The target is an archaeal protein containing a DUF4435 domain. The binding site is a mostly helical surface, with hydrophobic side chains bordered by charged and polar ones.

Target sequence, possibly one domain of the full protein: MRQTVYSIVNTARMMCTQYTGTILIVEGSTDARVYGRLVNETECRLIPATGKDKAISALELLENSSFGGVLAIVDADFWRLDGIDSNSSNLLLTDSHDLETMILHSDALDNVLSEFGSAKKIAELGKPIRDILLESGLLVEYLRWLSSPTKDNLSLKFKKLSFHKFVDEQTLRVSIDNLIRELKINSENSTLDENATKLKIMALGGAGHDIWQVCSGHDLVQILSIGLRNIFGNSRGKSVALEVVDGILRVAYGHSHFRLTRLHNSIKDWEKVNPPFRVLHPMHE

Starting minibinder, 64 residues: SDSEYLEQALANLKEMLANAGNNKHAKVWIRLLIQLIEQALEKEDYSDAADLAGIYEFFKAKHS

In silico complex, binder last:
Amino acid sequence: MRQTVYSIVNTARMMCTQYTGTILIVEGSTDARVYGRLVNETECRLIPATGKDKAISALELLENSSFGGVLAIVDADFWRLDGIDSNSSNLLLTDSHDLETMILHSDALDNVLSEFGSAKKIAELGKPIRDILLESGLLVEYLRWLSSPTKDNLSLKFKKLSFHKFVDEQTLRVSIDNLIRELKINSENSTLDENATKLKIMALGGAGHDIWQVCSGHDLVQILSIGLRNIFGNSRGKSVALEVVDGILRVAYGHSHFRLTRLHNSIKDWEKVNPPFRVLHPMHE
Amino acid sequence: SDSEYLEQALANLKEMLANAGNNKHAKVWIRLLIQLIEQALEKEDYSDAADLAGIYEFFKAKHS
Repeated sequence: MRQTVYSIVNTARMMCTQYTGTILIVEGSTDARVYGRLVNETECRLIPATGKDKAISALELLENSSFGGVLAIVDADFWRLDGIDSNSSNLLLTDSHDLETMILHSDALDNVLSEFGSAKKIAELGKPIRDILLESGLLVEYLRWLSSPTKDNLSLKFKKLSFHKFVDEQTLRVSIDNLIRELKINSENSTLDENATKLKIMALGGAGHDIWQVCSGHDLVQILSIGLRNIFGNSRGKSVALEVVDGILRVAYGHSHFRLTRLHNSIKDWEKVNPPFRVLHPMHE
Repeated sequence: SDSEYLEQALANLKEMLANAGNNKHAKVWIRLLIQLIEQALEKEDYSDAADLAGIYEFFKAKHS
């Protein structure tokens, strides 16, 4: 919990007293659990950071000391939407907003729906569940982006936001008024101008952005958990709690999904220009 | 007047919503804009009319 940038750097240096392969820095422990199953463990060792900034800062310190064979993978967040480029060839981004959106884009979602969904209810909806999740999350996610430093730099707090207060369990539609009220409460911000905020997210959203870059997978998993209770599932309460759904999605995501991603190709490209360092298993399709 | 323009925009937006089909994003934004225009007309509060008009014209150009 009290990880520092220097503790990450020192861990990498201590590993290399007995290990000569690649060091892969990832954003957190859940990321490390996913990527750890996807990398060649004889050629690549992971160091989980406690956040994107620490992962990036540790990479920069290692690069500045001419440390060979270090790579970092972090969530794109809003960087592609904001036109923010990586300043290092050793820093790679997720294909979409985060690792969770990569998983939800894959057929790992279909495995969860097959296990916990209702085939009858899903067929009756007449549109893909993935599209329903994205549409439901859209207003929350544009508020996140608007609140970011590259936009309005608001002091809105989305951590532990109570989705049940603004997401209708029967339709997954979002009440924008309830959402803004919950954000004001969660942020202890009574001065937020509600109508101005609505106008701003419409202006931002009307430009037509890639929704997989806009939406946080953490939020989409919360919406999926809600949807599995009623609109497209028959589950009763805790069997589809956020933690359960989140964990099942991570376990369902494997090599067959990852090898199709741009991130996988970017890692292959990194290996080509950084011999003898490897990350991925030899491909034997 | 602001009220006359917004009433016309509202009618056009309702028609756009009916014709939107399964467009992933369009219905969410059109519904929100309809909601704000209806609130302005109901309250006779046109302080945001210029901003609403600008957003409407952008949606109209994009979705026509």

Every structure here is modelled, and each effect on binding comes from calculation rather than laboratory measurement.

The starting binder faces the target with its second and third helices. From helix 2, Val28, Trp29 and Leu32 cover a patch that includes target Leu138, Leu139, Ile201 and Met202, while helix 3 lies along target Leu199 and Met202. Each step mutates the running best, initially this design, and is compared with it.

## Step 1: positions 33 and 59

The binder receives phenylalanine in place of Leu33 and arginine in place of Phe59. Leu33, in helix 2, rests on target Met202; Phe59, in helix 3, grazes target Gly206.

The pair is predicted to be strongly deleterious, and the binder cannot be placed reliably. Extra bulk or a new charge near a hydrophobic surface could be responsible.

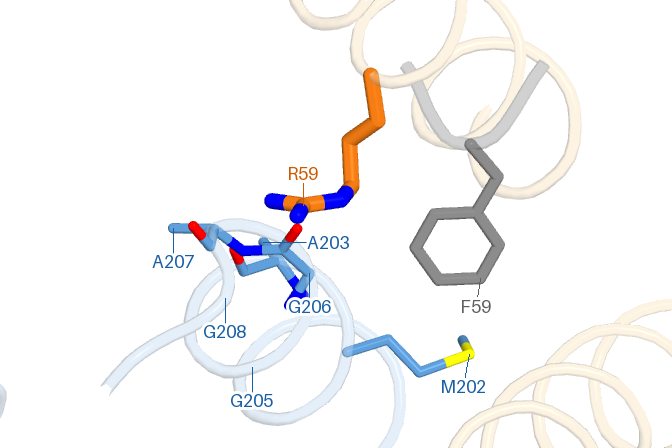
Arginine (orange) in place of Phe59 (gray), with the variant overlaid on the earlier pose near target Met202 and Gly206 (blue). Dashes in these pictures mark polar contacts in a single prediction; a bond that most other predictions lack is treated as absent in the text.

## Step 2: positions 28 and 48

This step puts isoleucine in place of Val28, which contacts target Glu135, Leu138 and Leu139, and serine in place of Asp48, a loop residue against target Leu199.

The predicted effect is deleterious. The binder shifts: Ile28 meets target Glu135 and Ile211, Ser48 has no lasting partner, and Trp29 loses target Leu138, Leu139 and Tyr142. The larger isoleucine may push the tryptophan out of position, though the loop mutation could contribute.

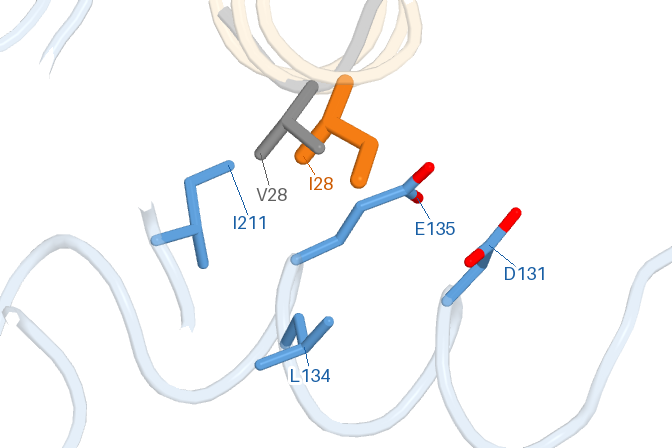
Isoleucine in place of Val28 near target Glu135 and Ile211, with the old binder overlaid on the new pose.

## Step 3: position 59

The only mutation is leucine in place of Phe59, whose ring brushes target Gly206.

It is predicted to be deleterious in this background, and no dependable pose emerges. The marginal original contact does not explain the result.

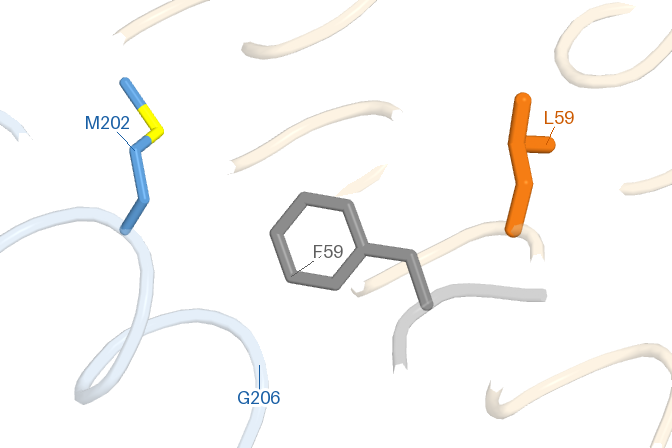
Leucine in place of Phe59, with target Met202 and Gly206.

## Step 4: position 55

Helix 3 takes phenylalanine in place of Ile55, which leans on target Met202.

Predicted to be beneficial, this variant becomes the running best. Phe55 covers target Met202 and Ala203, probably because its broad ring offers more hydrophobic surface. Binder Phe59 now reaches target Met202 too, and Asn22 and His25 gain contacts. Meanwhile, Leu33 loosens and Lys24 loses its salt bridge to target Asp131.

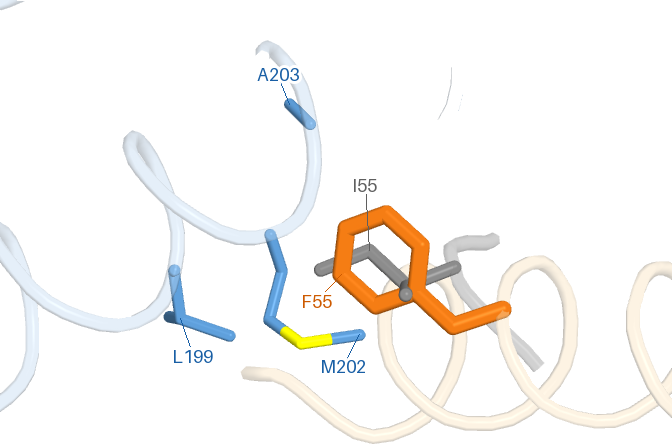
Phenylalanine in place of Ile55, with target Leu199, Met202 and Ala203.

## Step 5: positions 23 and 33

Next come methionine in place of Asn23, a loop residue skimming target Lys127 and Asp131, and isoleucine in place of Leu33, now lightly touching target Met202.

The combination is predicted to be deleterious. The binder sits differently, with Met23 making no consistent contact and Ile33 still just reaching target Met202. These small contact changes leave the cause unclear.

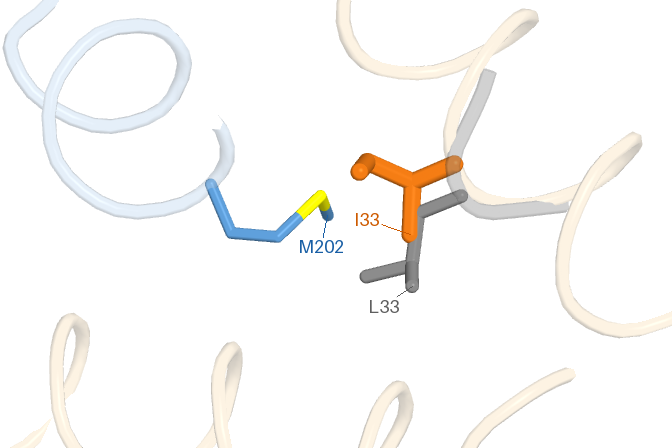
Isoleucine in place of Leu33 beside target Met202, with the old binder overlaid on the new pose.

## Step 6: positions 32 and 35

Helix 2 receives methionine in place of both Leu32 and Gln35. The leucine nestles against target Ile176, Lys198 and Met202; the glutamine hydrogen-bonds to target Asp177.

The prediction is strongly deleterious, with no trustworthy placement. Methionine cannot donate glutamine's hydrogen bond, which may matter, but neither mutation is tested alone.

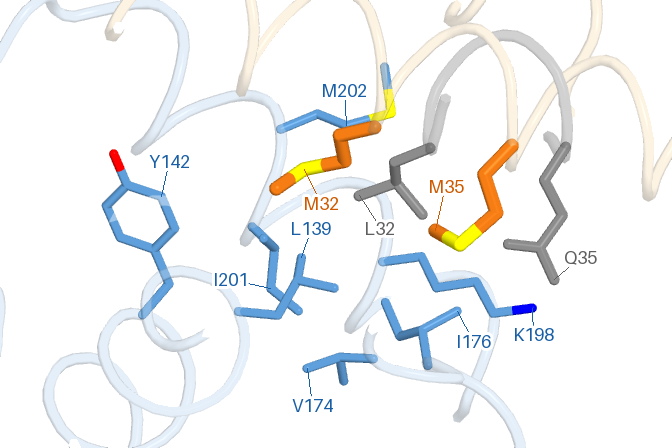
Methionines in place of Leu32 and Gln35, with target Ile176, Lys198 and Met202.

## Step 7: position 36

Here helix 2 has glutamine in place of Leu36, which lies against target Lys198.

This is predicted to be deleterious. In a different pose, Gln36 touches target Ile176 and hydrogen-bonds to the backbone of target Val174. The polar amide probably suits leucine's old spot poorly, and a new hydrogen bond need not compensate for a rearranged interface.

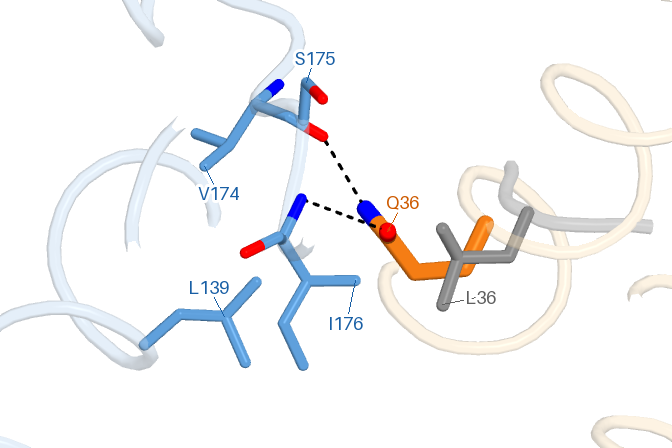
Glutamine in place of Leu36 near target Val174 and Ile176, with the old binder overlaid on the new pose.

## Step 8: positions 24 and 25

The start of helix 2 gets glycine in place of Lys24 and tyrosine in place of His25. Lys24 grazes target Glu135, while His25 contacts target Asp131, Leu134, Glu135, Leu138 and Ile211.

The pair is predicted to be beneficial, and both mutations carry forward. Gly24 brushes target Lys127 and Glu135, and Tyr25 rests on target Leu138 and Ile211. Binder Leu33 regains target Met202, and Gln35 adds a hydrogen bond to target Lys198. Although Asn22 and Val28 each lose a contact, the helix may seat better overall.

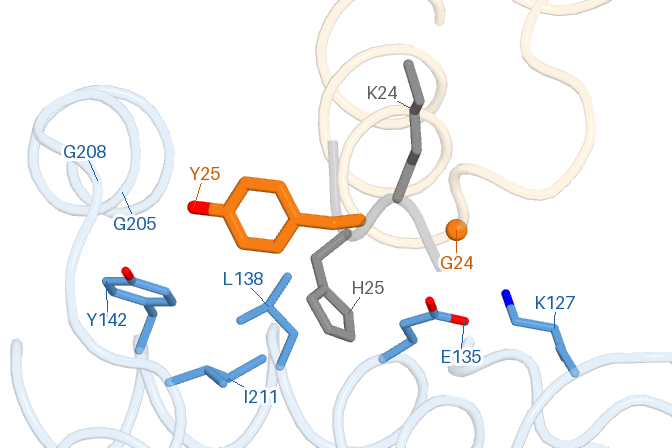
Glycine in place of Lys24 and tyrosine in place of His25, with target Glu135, Leu138 and Ile211.

## Step 9: positions 35, 36, 39 and 59

The mutations are lysine in place of Gln35, methionine in place of Leu36, serine in place of Gln39 and valine in place of Phe59. Gln35 hydrogen-bonds to target Asp177 and Lys198, and Leu36 contacts target Lys198 and Leu199. Gln39, also in helix 2, skims target Asn195 and Lys198, while Phe59 meets target Met202.

Together they are predicted to be strongly deleterious. Lys35 forms a salt bridge with target Asp177 and Met36 adds target Met202, but Ser39 and Val59 lack stable partners. The lost hydrogen bonds and helix 3 packing may outweigh the gains.

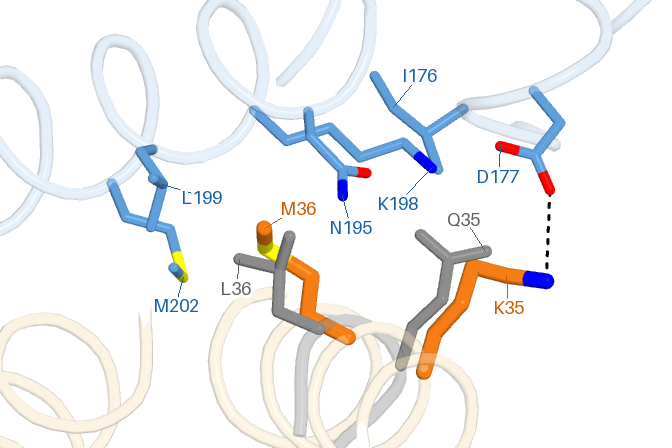
Lysine in place of Gln35 and methionine in place of Leu36, with target Asp177, Lys198 and Met202.

## Step 10: positions 25, 51, 58 and 59

Isoleucine goes in place of Tyr25, which contacts target Leu138 and Ile211. Helix 3 takes glutamate in place of Asp51, lysine in place of Phe58 and leucine in place of Phe59. Asp51 has no regular partner, Phe58 lies on target Gly206, and Phe59 on target Met202.

The set is predicted to be beneficial and enters the running best. Ile25 keeps target Ile211, Glu51 brushes target Leu199, Lys58 makes no lasting contact, and Leu59 keeps target Met202. The contacts do not explain the gain. Leu59 was unfavorable alone in step 3, so either its surroundings matter or the other mutations compensate.

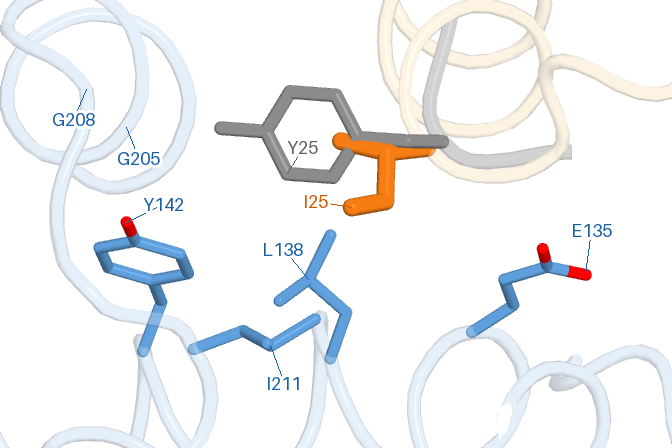
Isoleucine in place of Tyr25, with target Leu138 and Ile211.

## Step 11: position 51

This step tries valine in place of Glu51, which just reaches target Leu199.

The mutation is predicted to be neutral and is not kept. Valine makes the same glancing contact, suggesting that this position is peripheral.

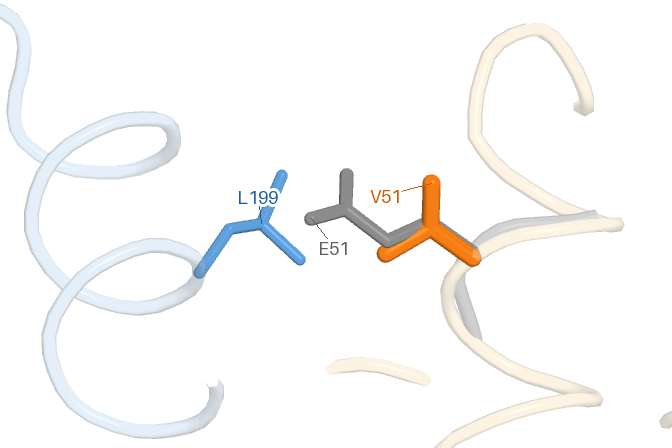
Valine in place of Glu51, beside target Leu199.

## Step 12: positions 28 and 59

The binder takes alanine in place of Val28, which sits on target Leu138 and Leu139, and isoleucine in place of Leu59, which sits on target Met202.

The predicted effect is neutral, so the running best stands. Both new side chains touch the target only lightly. Compensation may come from Gly24, whose backbone hydrogen-bonds to target Glu135, and Ile25, which trades target Ile211 for Glu135 and Leu138.

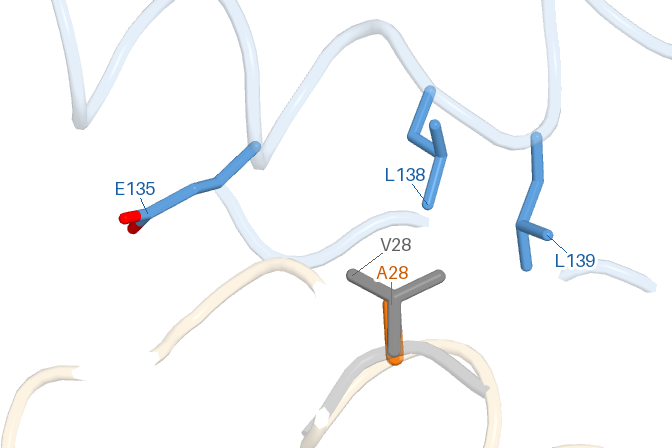
Alanine in place of Val28, with target Glu135, Leu138 and Leu139.

## Step 13: positions 32 and 36

Helix 2 gets phenylalanine in place of Leu32, which contacts target Lys198 and Met202, and alanine in place of Leu36, which contacts target Lys198 and Leu199.

This pair is predicted to be neutral and is left behind. Phe32 additionally reaches target Leu139, Ile176 and Ile201, whereas Ala36 only grazes target Met202 and Gln35 loses its bond to target Lys198. Gains and losses plausibly cancel.

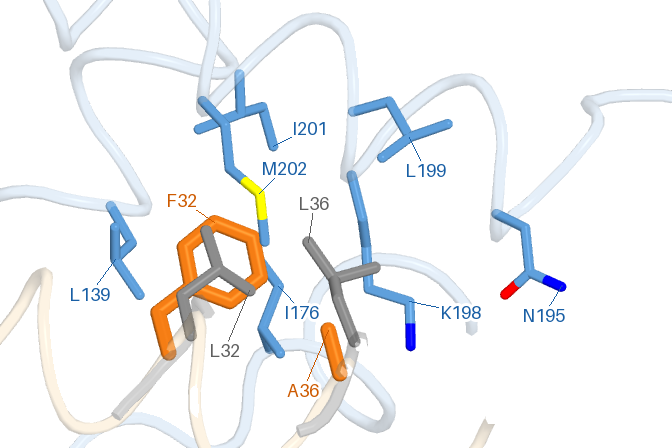
Phenylalanine in place of Leu32 and alanine in place of Leu36, with target Leu139, Lys198 and Met202.

## Step 14: positions 7 and 35

Lysine goes in place of Glu7, a helix 1 residue without a stable target partner, and asparagine in place of Gln35, which hydrogen-bonds to target Asp177 and Lys198.

A strongly deleterious effect is predicted. The binder adopts another pose, with Asn35 against target Arg173 and Lys7 still unengaged. Asparagine is one methylene shorter than glutamine and may not reach the same partners, though an effect of the charge reversal cannot be excluded.

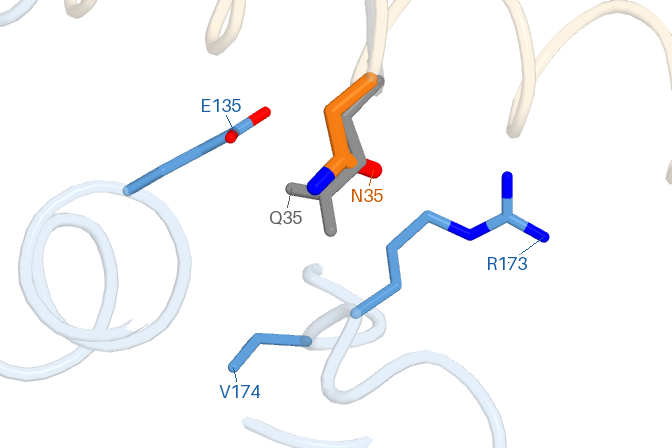
Asparagine in place of Gln35 near target Arg173 and Val174, with the old binder overlaid on the new pose.

## Step 15: positions 28 and 32

The mutations are lysine in place of Val28, which rests on target Leu138 and Leu139, and tyrosine in place of Leu32, which rests on target Lys198 and Met202.

They are predicted to be strongly deleterious, leaving the binder's placement uncertain. Burying a charge or a hydroxyl against this hydrophobic patch is probably costly.

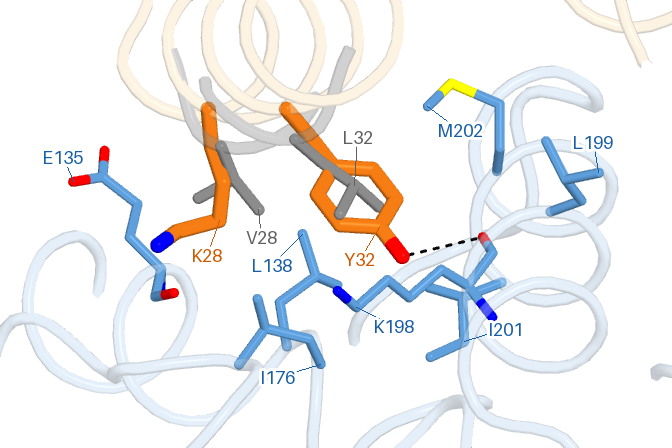
Lysine in place of Val28 and tyrosine in place of Leu32, with target Leu138, Lys198 and Met202.

## The overall best and what the target favors

The overall best is the step 10 design, predicted to bind far better than the start. It carries Gly24, Ile25, Glu51, Phe55, Lys58 and Leu59, and its interface is modelled with confidence.

Final sequence: SDSEYLEQALANLKEMLANAGNNGIAKVWIRLLIQLIEQALEKEDYSDAAELAGFYEKLKAKHS

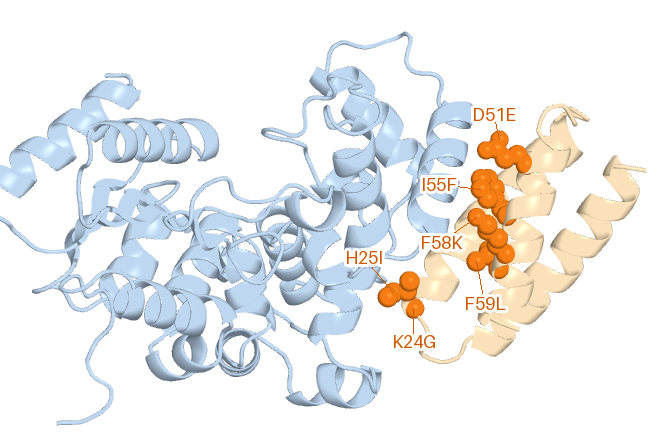
The final complex, with the target pale blue, the binder pale orange and side chains that differ from the start as orange spheres.

The predictions favor a hydrophobic face on binder helix 2. At its center is Trp29, never itself varied, against target Leu138, Leu139, Tyr142, Ile201, Met202 and Gly205. Around it they favor a small nonpolar residue at 28 and leucines at 32, 33 and 36, although phenylalanine at 32 with alanine at 36 is tolerated. On helix 3, phenylalanine at 55, over target Met202 and Ala203, is the only mutation predicted to help on its own. Leu59 adds nonpolar contact beside it, while position 51 appears permissive.

At the polar border, the predictions favor glutamine at 35, bonding to target Asp177 and Lys198. Every variant replacing it fares much worse, though each carries other mutations. They also argue against extra bulk or charge at 28, and against polar side chains at 32, 36 and 59, where the binder meets the target's hydrophobic surface.